# Nanobody mutations against a Lysobacter cyclase

The target was a cyclase from Lysobacter sp., possibly a single domain of it.

Target sequence: MHNEYIQVRYRVRDYARWRAVFDDDTVHQRKADVFVRHVLHDEKDPNQITLIAQIKNRAGPVSLSRRKNLDELIEKAGVLRDTVRYRWLGER

Starting nanobody, numbered sequentially rather than by an antibody scheme: QVQLQESGGGLVQAGGSLRLSCAASGNIDNIFRMGWYRQAPGKEREFVAGIIFLSIRYADSVKGRFTISRDNAKNTVYLQMNSLKPEDTAVYYCAARDQVLERDYWGQGTQVTVSS

Here is the predicted structure of the unmutated complex.
């Protein structure tokens, strides 16, 4: 069995605001079998975020993306949506 | 199987606006990407706008004029097209991707015609 991950990178308008919204969402992430293992920011730019989450499979992040209020949550968090990048990662 | 139904196309004068809708139905739980492409006569289909996970992207030719949005409760994406130009005349296709099966689905297309 190989561990699976999603890496998500984006810029936010304000780290503290983003972090509060992100921390409040943690229970929903775990219910979707998305387990954030690293919350990182660039050393020179604290608003450039990198998340590495362990996942059971792709259905978890997909289900989070289909939540009714996801777009409101992203706006509340101040995520700059044109900066978002993601990658599906595997471990061998 | 996923079905995509576009609506909202039509004839409009230059400078006008249209709003396209694309409703997804069927086995949609794994749809991660939805967006719009367009194809003018004699040209290749080109990307217009998309929502992928948290990301929103636009083709350079439509930035500032077109806005993509979604309503996850209705499984629908919208394309608000403002300041329309004759060059925007095309058949607009909704596209979606099932991220688990890695399969693309396409709508039948809706005609947008922008007259001078």
């Amino acid at each position: 069995m190989h561990n699976e991950y999603i890496q998500v990178r984006y810029r936010v308008r304000d780290y503290a605001r983003w972090r509060a919204v992100f921390d409040d969402d943690t229970v929903h992430q775990r219910k979707a079998d998305v387990f954030v293992r690293h919350v990182l920011h660039d050393e020179k730019d604290p608003n450039q975020i990198t998340l590495i989450a362990q996942i059971k499979n792709r259905a978890g992040p997909v289900s989070l993306s289909r939540r009714k209020n996801l777009d409101e949550l992203i706006e509340k968090a101040g995520v700059l949506r044109d900066t978002v990048r993601y990658r599906w990662l595997g471990e061998r | 199987q996923v079905q995509l139904q576009e609506s909202g196309g039509g004839l409009v004068q230059a400078g006008g606006s249209l709003r396209l809708s694309c409703a997804a139905s069927g086995n949609i739980d794994n749809i991660f990407r939805m967006g719009w492409y367009r194809q003018a006569p004699g040209k290749e289909r080109e990307f217009v706008a998309g929502i992928i996970f948290l990301s929103i992207r636009y083709a350079d030719s439509v930035k500032g004029r077109f806005t993509i949005s979604r309503d996850n409760a209705k499984n629908t994406v919208y394309l608000q097209m403002n300041s329309l130009k004759p060059e925007d005349t095309a058949v607009y296709y909704c596209a979606a991707r099932d991220q688990v099966l890695e399969r693309d689905y396409w709508g039948q297309g809706t005609q947008v015609t922008v007259s001078s």

All structures and changes in binding described here were computed, not measured.

1. Asp29→Asn/Ile56→Asn/Gln99→Val. In the starting nanobody, Asp29 (CDR1) grazed target Val62 and Arg66, while Ile56 (CDR2) lay against target Arg81 and shared a backbone hydrogen bond with it. Gln99 (CDR3) touched target Val62 and Trp88 and bonded through its backbone to Arg58. Predicted affinity fell sharply, and the starting design remained the parent. Asn29 stayed peripheral, Asn56 lost the bond and most of its contact, and Val99 no longer reached target Val62. A looser CDR2 may have contributed, though the mutations could not be judged separately.

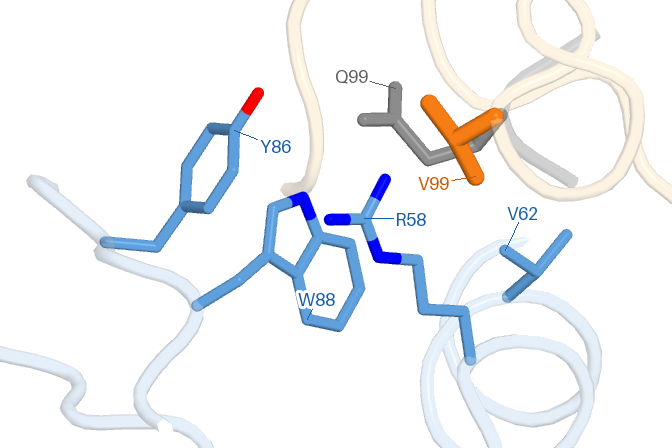
Gln99→Val beside target Arg58, Val62, Tyr86 and Trp88, with the old side chain in gray, the new one in orange and target residues in blue. The close-ups each come from a single predicted structure, whose polar contacts are dashed; the text follows the consensus of the predictions, so the two can differ.

2. Ile28→Tyr/Phe32→Leu/Ser55→Asp. In CDR1, the backbone of Ile28 bonded to target Arg66, and Phe32 rested among target Val62, Ser65, Tyr86 and Trp88. Ser55 in CDR2 touched target Val84. The mutant was predicted to bind far more weakly and was dropped. It could not be placed reliably on the target, so there were no trustworthy contacts to explain the loss.

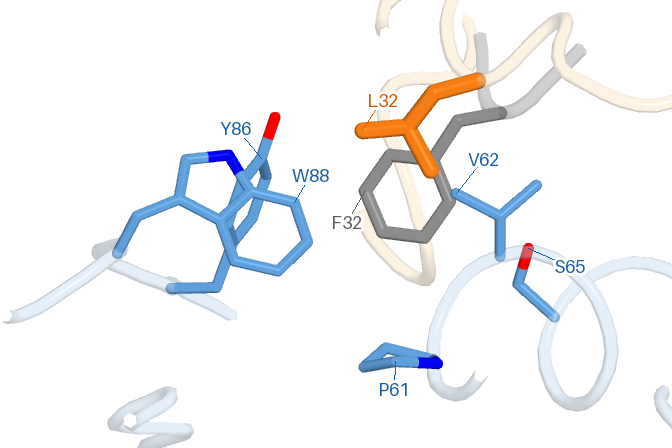
Phe32→Leu with target Pro61, Val62, Ser65, Tyr86 and Trp88.

3. Ile28→Leu/Ile56→Met/Val100→Gly. Ile28 and Ile56 made backbone bonds to target Arg66 and Arg81, respectively, and Val100 in CDR3 lay against Arg58 and Ala59 of a target helix. The combination brought a large predicted loss, leaving the parent unchanged. Leu28 touched target Arg66 without the bond, Met56 only brushed Arg81, and Gly100 made no lasting contact. All three CDRs gave something up, so the cost may have been shared.

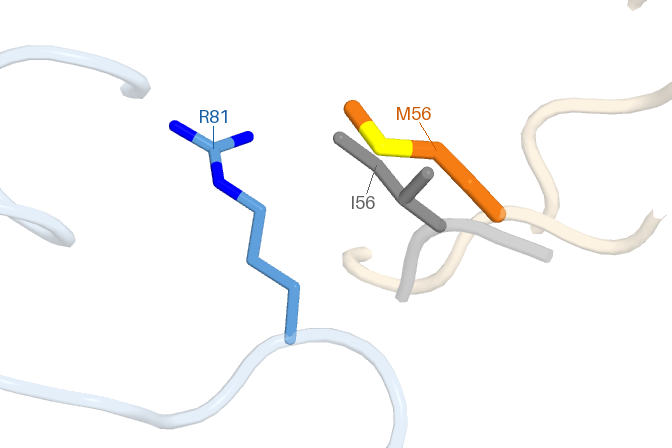
Ile56→Met next to target Arg81.

4. Val100→Ile. This added a carbon to the CDR3 side chain that met target Arg58 and Ala59. The mutation was predicted to be beneficial, and the mutant became the parent. Ile100 kept contact with target Arg58 but not Ala59, and the nanobody's Gln99 lost its backbone bond to Arg58. A longer aliphatic group might cover the nonpolar stem of an arginine better, but the contacts did not account for the gain.

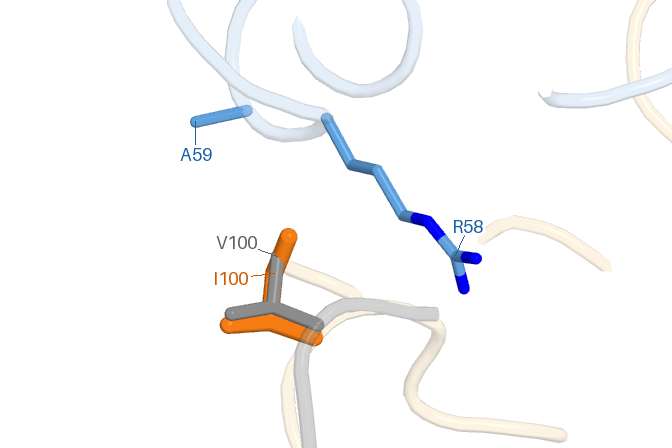
Val100→Ile with target Arg58 and Ala59.

5. Ile31→Leu/Ser55→Ile/Arg57→Glu. The backbone of Ile31 (CDR1) bonded to target Arg66. In CDR2, Ser55 touched target Val84, and Arg57 bonded to the Val84 backbone while sitting near the like charge of target Arg85. Predicted affinity dropped steeply, and the parent was kept. Leu31 retained its bond and Ile55 spread over target Val84, Arg85 and Tyr86, but Glu57 found no stable partner despite now being opposite in charge to Arg85. The nanobody's Ile56 also lost its bond to target Arg81. The lost CDR2 hydrogen bonds plausibly outweighed any relief of repulsion.

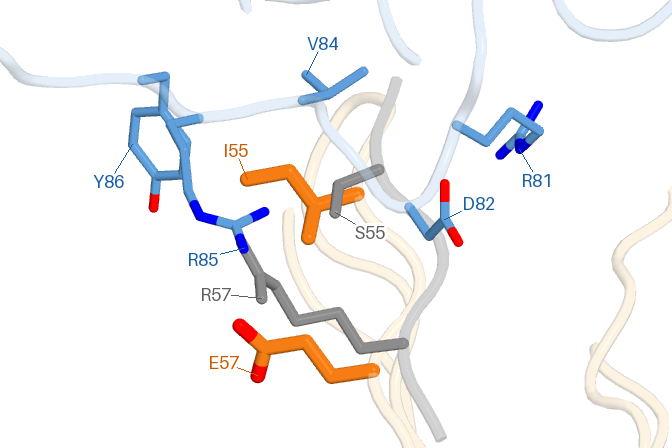
Ser55→Ile and Arg57→Glu near target Arg81, Asp82, Val84, Arg85 and Tyr86.

6. Phe53→Leu. The ring of this CDR2 residue touched Val8 and Tyr86 on the target's strands and Ser65 on a helix. The mutation was predicted to be strongly deleterious and was not kept. Leu53 left target Val8 and shifted toward Val62 and Trp88, while the nanobody's Phe32 lost target Ser65, Tyr86 and Trp88. New hydrogen bonds elsewhere did not compensate. A large ring at 53 probably both filled the space between helix and strands and kept Phe32 seated.

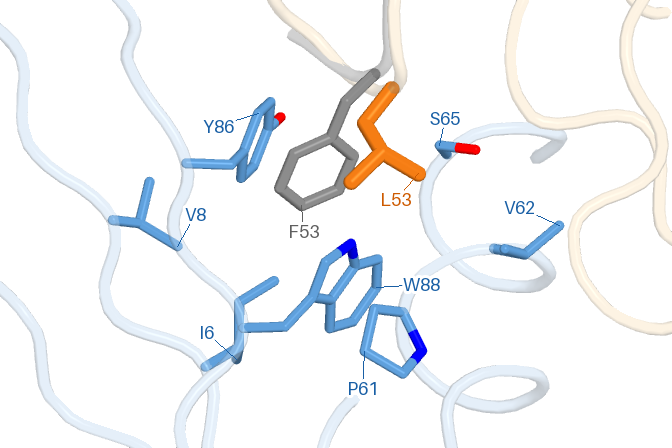
Phe53→Leu among target Ile6, Val8, Pro61, Val62, Ser65, Tyr86 and Trp88.

7. Ile56→Val. Ile56 held target Arg81 through both close contact and a bond between backbones. The mutant was predicted to bind more weakly, so isoleucine stayed. Val56 still touched the arginine, but the hydrogen bond was gone. Since valine is also nonpolar and β-branched, the exact shape of the side chain seemed to matter.

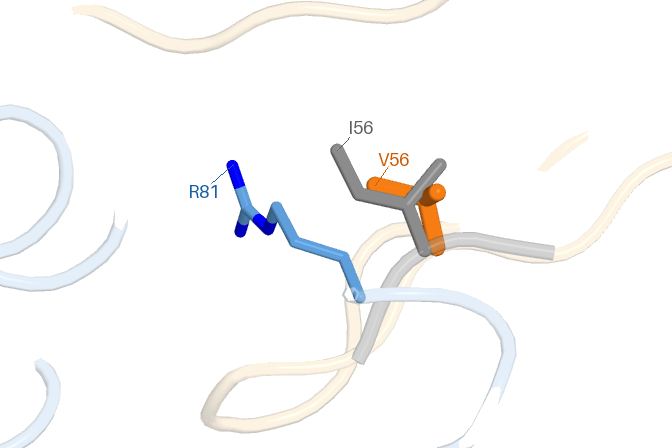
Ile56→Val beside target Arg81.

8. Phe32→Ile. Phe32 bridged the target's helical Val62 and Ser65 and its strand aromatics Tyr86 and Trp88. A large predicted loss followed, and the parent stood. Ile32 reached only target Val62 and Tyr86. The nanobody also lost the bond from Ile28 to target Arg66, and its CDR2 contacts shifted. A compact branched side chain apparently could not span the patch as a flat ring did.

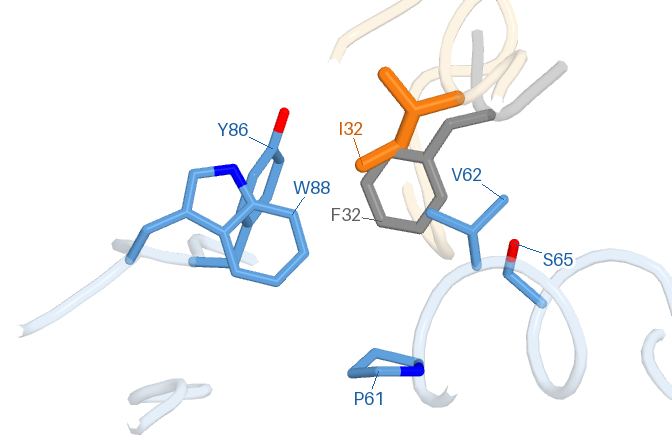
Phe32→Ile with target Pro61, Val62, Ser65, Tyr86 and Trp88.

9. Phe32→Ala/Arg33→Asn/Ile56→Asp. Phe32 covered the patch between the target's helix and strands, its CDR1 neighbor Arg33 lightly touched target Tyr86, and Ile56 was bonded to target Arg81. The set was predicted to be highly deleterious and was discarded. Ala32 kept only target Val62, Asn33 had no steady contact, and Asp56 lay against Arg81 with neither a salt bridge nor the backbone bond. The nanobody's Phe53 moved from target Val8 toward Pro61, Val62 and Trp88, perhaps into vacated space. Losing the ring at 32 was a likely contributor, though not isolated here.

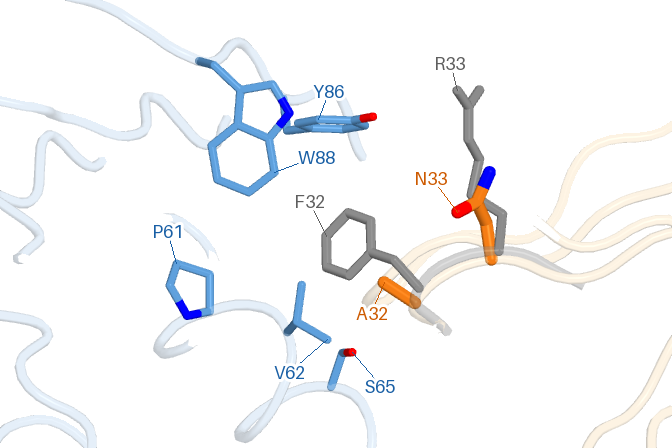
Phe32→Ala and Arg33→Asn near target Pro61, Val62, Ser65, Tyr86 and Trp88.

10. Phe32→Tyr. This put a hydroxyl on the ring that touched target Val62, Ser65, Tyr86 and Trp88. Predicted affinity fell by a wide margin, and phenylalanine was retained. Tyr32 lost target Ser65 and Trp88, and the nanobody's Phe53 again slid from target Val8 toward Trp88. Being aromatic was not enough, possibly because this largely nonpolar site had no room or partner for a hydroxyl.

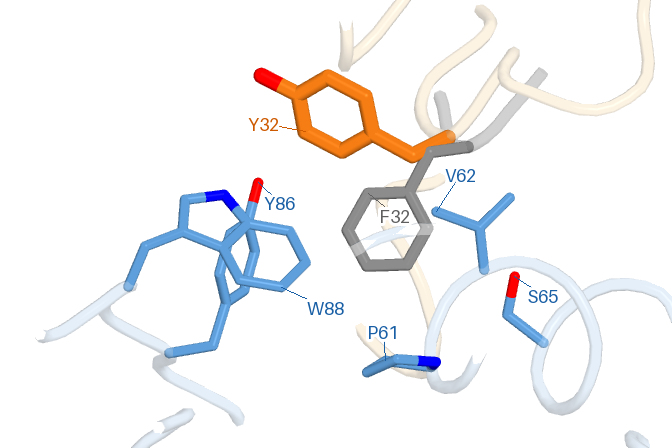
Phe32→Tyr with target Pro61, Val62, Ser65, Tyr86 and Trp88.

11. Ile56→Leu. An isomer replaced the side chain lying along target Arg81, where the two backbones were bonded. The result was a predicted loss, and the parent did not change. Leu56 preserved both the contact and the bond, so the contacts offered no explanation. Together with the valine mutant, this suggested a preference for isoleucine's shape that went beyond the hydrogen bond.

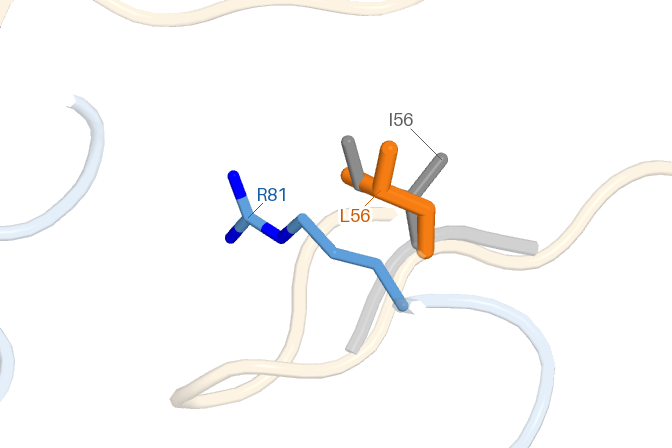
Ile56→Leu next to target Arg81.

12. Phe53→Trp. Phe53 sat against target Val8, Ser65 and Tyr86. Predicted affinity rose, and the mutant became the parent. Trp53 kept target Ser65 and Tyr86, traded Val8 for Pro61 and Leu64, and bonded through its backbone to Arg81. The nanobody's Ile52, Leu54 and Ser55 all gained backbone bonds to target Tyr86, although its Phe32 lost touch with that tyrosine and its Leu54 with target Leu70. The larger ring probably filled the cleft better and settled CDR2 against the target's strand, in keeping with the predicted loss for the smaller leucine.

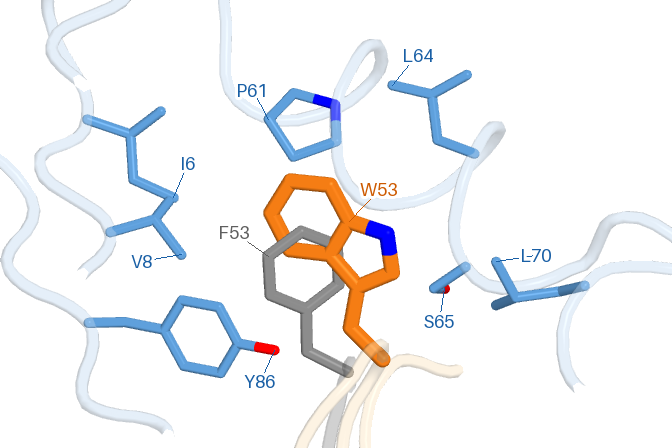
Phe53→Trp among target Ile6, Val8, Pro61, Leu64, Ser65, Leu70 and Tyr86.

13. Ile52→Ala/Leu54→Ile/Gln99→Leu. The backbone of Ile52 bonded to target Tyr86. Leu54 touched target Tyr10, Ile74 and Val84 and made backbone bonds to Arg81 and Tyr86, while Gln99 rested on target Val62 and Trp88. This mutant was predicted to bind more tightly and was carried forward as the parent. Ala52 and Ile54 kept the backbone bonds, Ile54 gave up target Tyr10, and Leu99 added contact with target Arg58. The nanobody's Trp53 now reached target Ile6 and Val8, and its Phe32 regained Tyr86. Trimming position 52 may have let the rings settle, and leucine may have suited the nonpolar surface at 99, but no mutation could be credited alone.

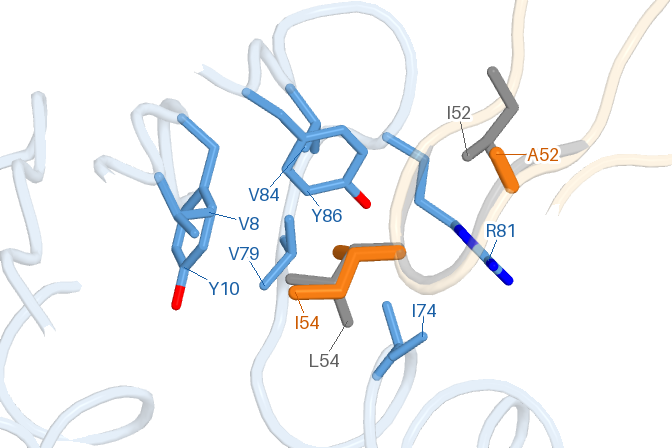
Leu54→Ile and Ile52→Ala near target Val8, Tyr10, Ile74, Val79, Arg81, Val84 and Tyr86.

14. Phe32→Leu. In the new parent, Phe32 touched target Pro61, Val62, Ser65, Tyr86 and Trp88. The mutant was predicted to bind much more weakly and was set aside. Leu32 held only target Val62 and Tyr86. In CDR2, Trp53 lost contact with target Tyr86, and Ile54 and Ser55 lost their backbone bonds to it. Phe32 therefore seemed to support the neighboring loop as well as covering its own patch.

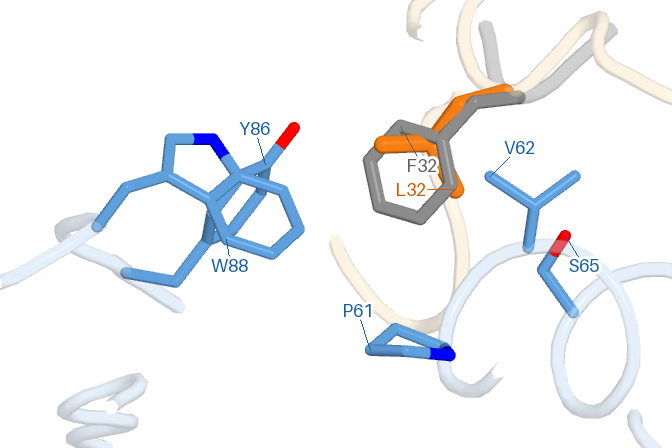
Phe32→Leu beside target Pro61, Val62, Ser65, Tyr86 and Trp88.

15. Ile51→Glu. Ile51 in CDR2 made only glancing contact with target Asp71 and Arg81. The mutation was predicted to be deleterious, and the parent was kept. Glu51 formed a salt bridge with target Arg81 but also came near the negative charge of Asp71. The nanobody's Trp53 lost target Ile6 and Val8, and its framework Arg70 fitted less closely against target Asp71. Repulsion and disturbed packing likely cost more than the salt bridge returned.

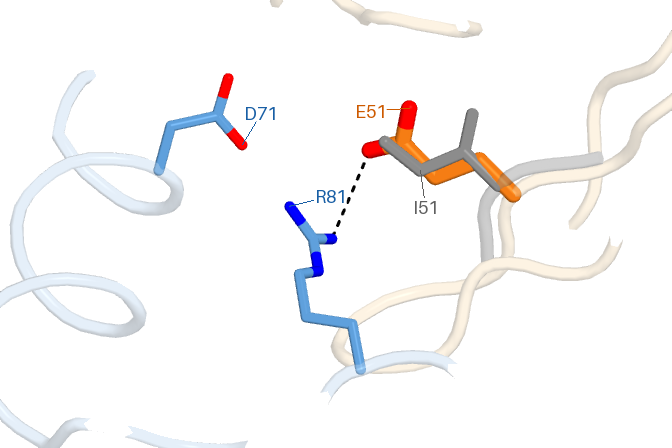
Ile51→Glu with target Asp71 and Arg81.

16. Ser55→Arg. Ser55 touched target Val84 and Tyr86 and made a backbone bond to the latter. The mutation was predicted to be neutral, so serine stayed. Arg55 kept those interactions, added a hydrogen bond to the backbone of target Val84, and lay against target Arg85. The closeness of the positive charges may have cancelled the value of the extra contact.

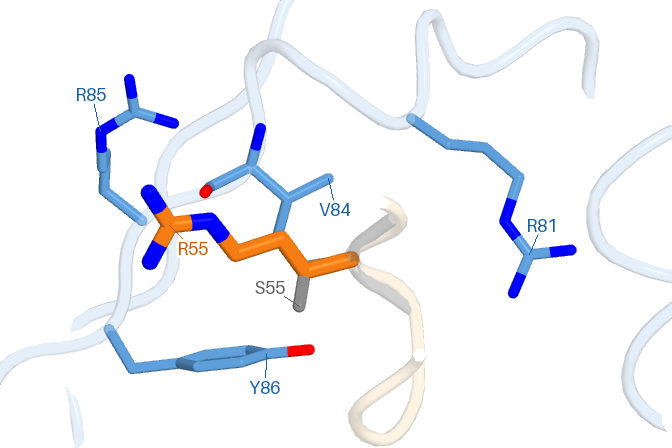
Ser55→Arg near target Arg81, Val84, Arg85 and Tyr86.

17. Ile100→Val. This restored the original residue where, in the current parent, Ile100 touched target Arg58 and Ala59. Predicted affinity was essentially unchanged, and the parent was retained. Val100 only skimmed target Ala59. Isoleucine's earlier predicted advantage evidently depended on its surroundings, perhaps because the nanobody's Leu99 now also covered target Arg58.

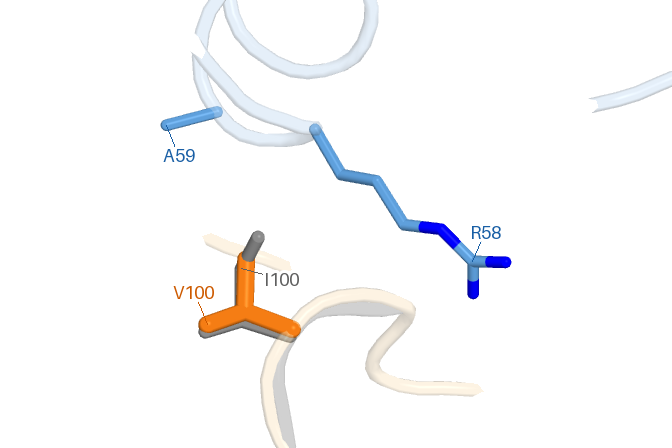
Ile100→Val beside target Arg58 and Ala59.

The best design overall was mutant 13, which differed from the start by Ile52→Ala/Phe53→Trp/Leu54→Ile/Gln99→Leu/Val100→Ile. It was predicted to bind far more tightly than the starting nanobody, and its interface was modelled with confidence.

Final sequence: QVQLQESGGGLVQAGGSLRLSCAASGNIDNIFRMGWYRQAPGKEREFVAGIAWISIRYADSVKGRFTISRDNAKNTVYLQMNSLKPEDTAVYYCAARDLILERDYWGQGTQVTVSS

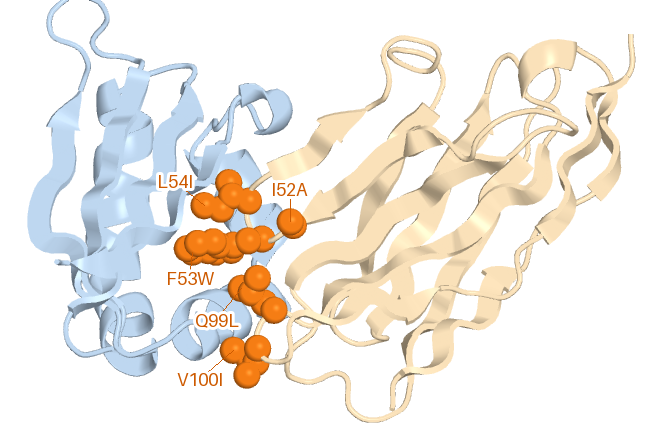
The whole final complex, with the target in pale blue, the nanobody in pale orange and side chains that differ from the start as orange spheres.

The predictions favored a binder that filled the nonpolar cleft between the target's Pro61–Ser65 helical stretch and its strand residues Ile6, Val8, Tyr86 and Trp88 with a pair of aromatic rings. Nanobody position 32 called for phenylalanine, and position 53 for a large ring, with tryptophan the best tried. Around these, the favored design bonded its CDR2 backbone to target Arg81 and Tyr86, with isoleucine preferred at 56. Ala52, Ile54 and Leu99 were favored as a group. Position 55 accepted serine or arginine, and position 100 ultimately accepted isoleucine or valine.

At the rim, the nanobody's Ile28, Ile31 and Asn75 bonded to target Arg66, its Asn72 to the backbone of target Ser65 and Arg67, and its Arg70 and Glu102 formed salt bridges with target Asp71 and Arg58, respectively. None of these was mutated alone, so their individual worth remained open. The predictions argued against aliphatic residues or tyrosine at nanobody position 32, leucine at 53, and even conservative swaps at 56. They also gave no support to adding acidic residues to CDR2 simply because target arginines were nearby.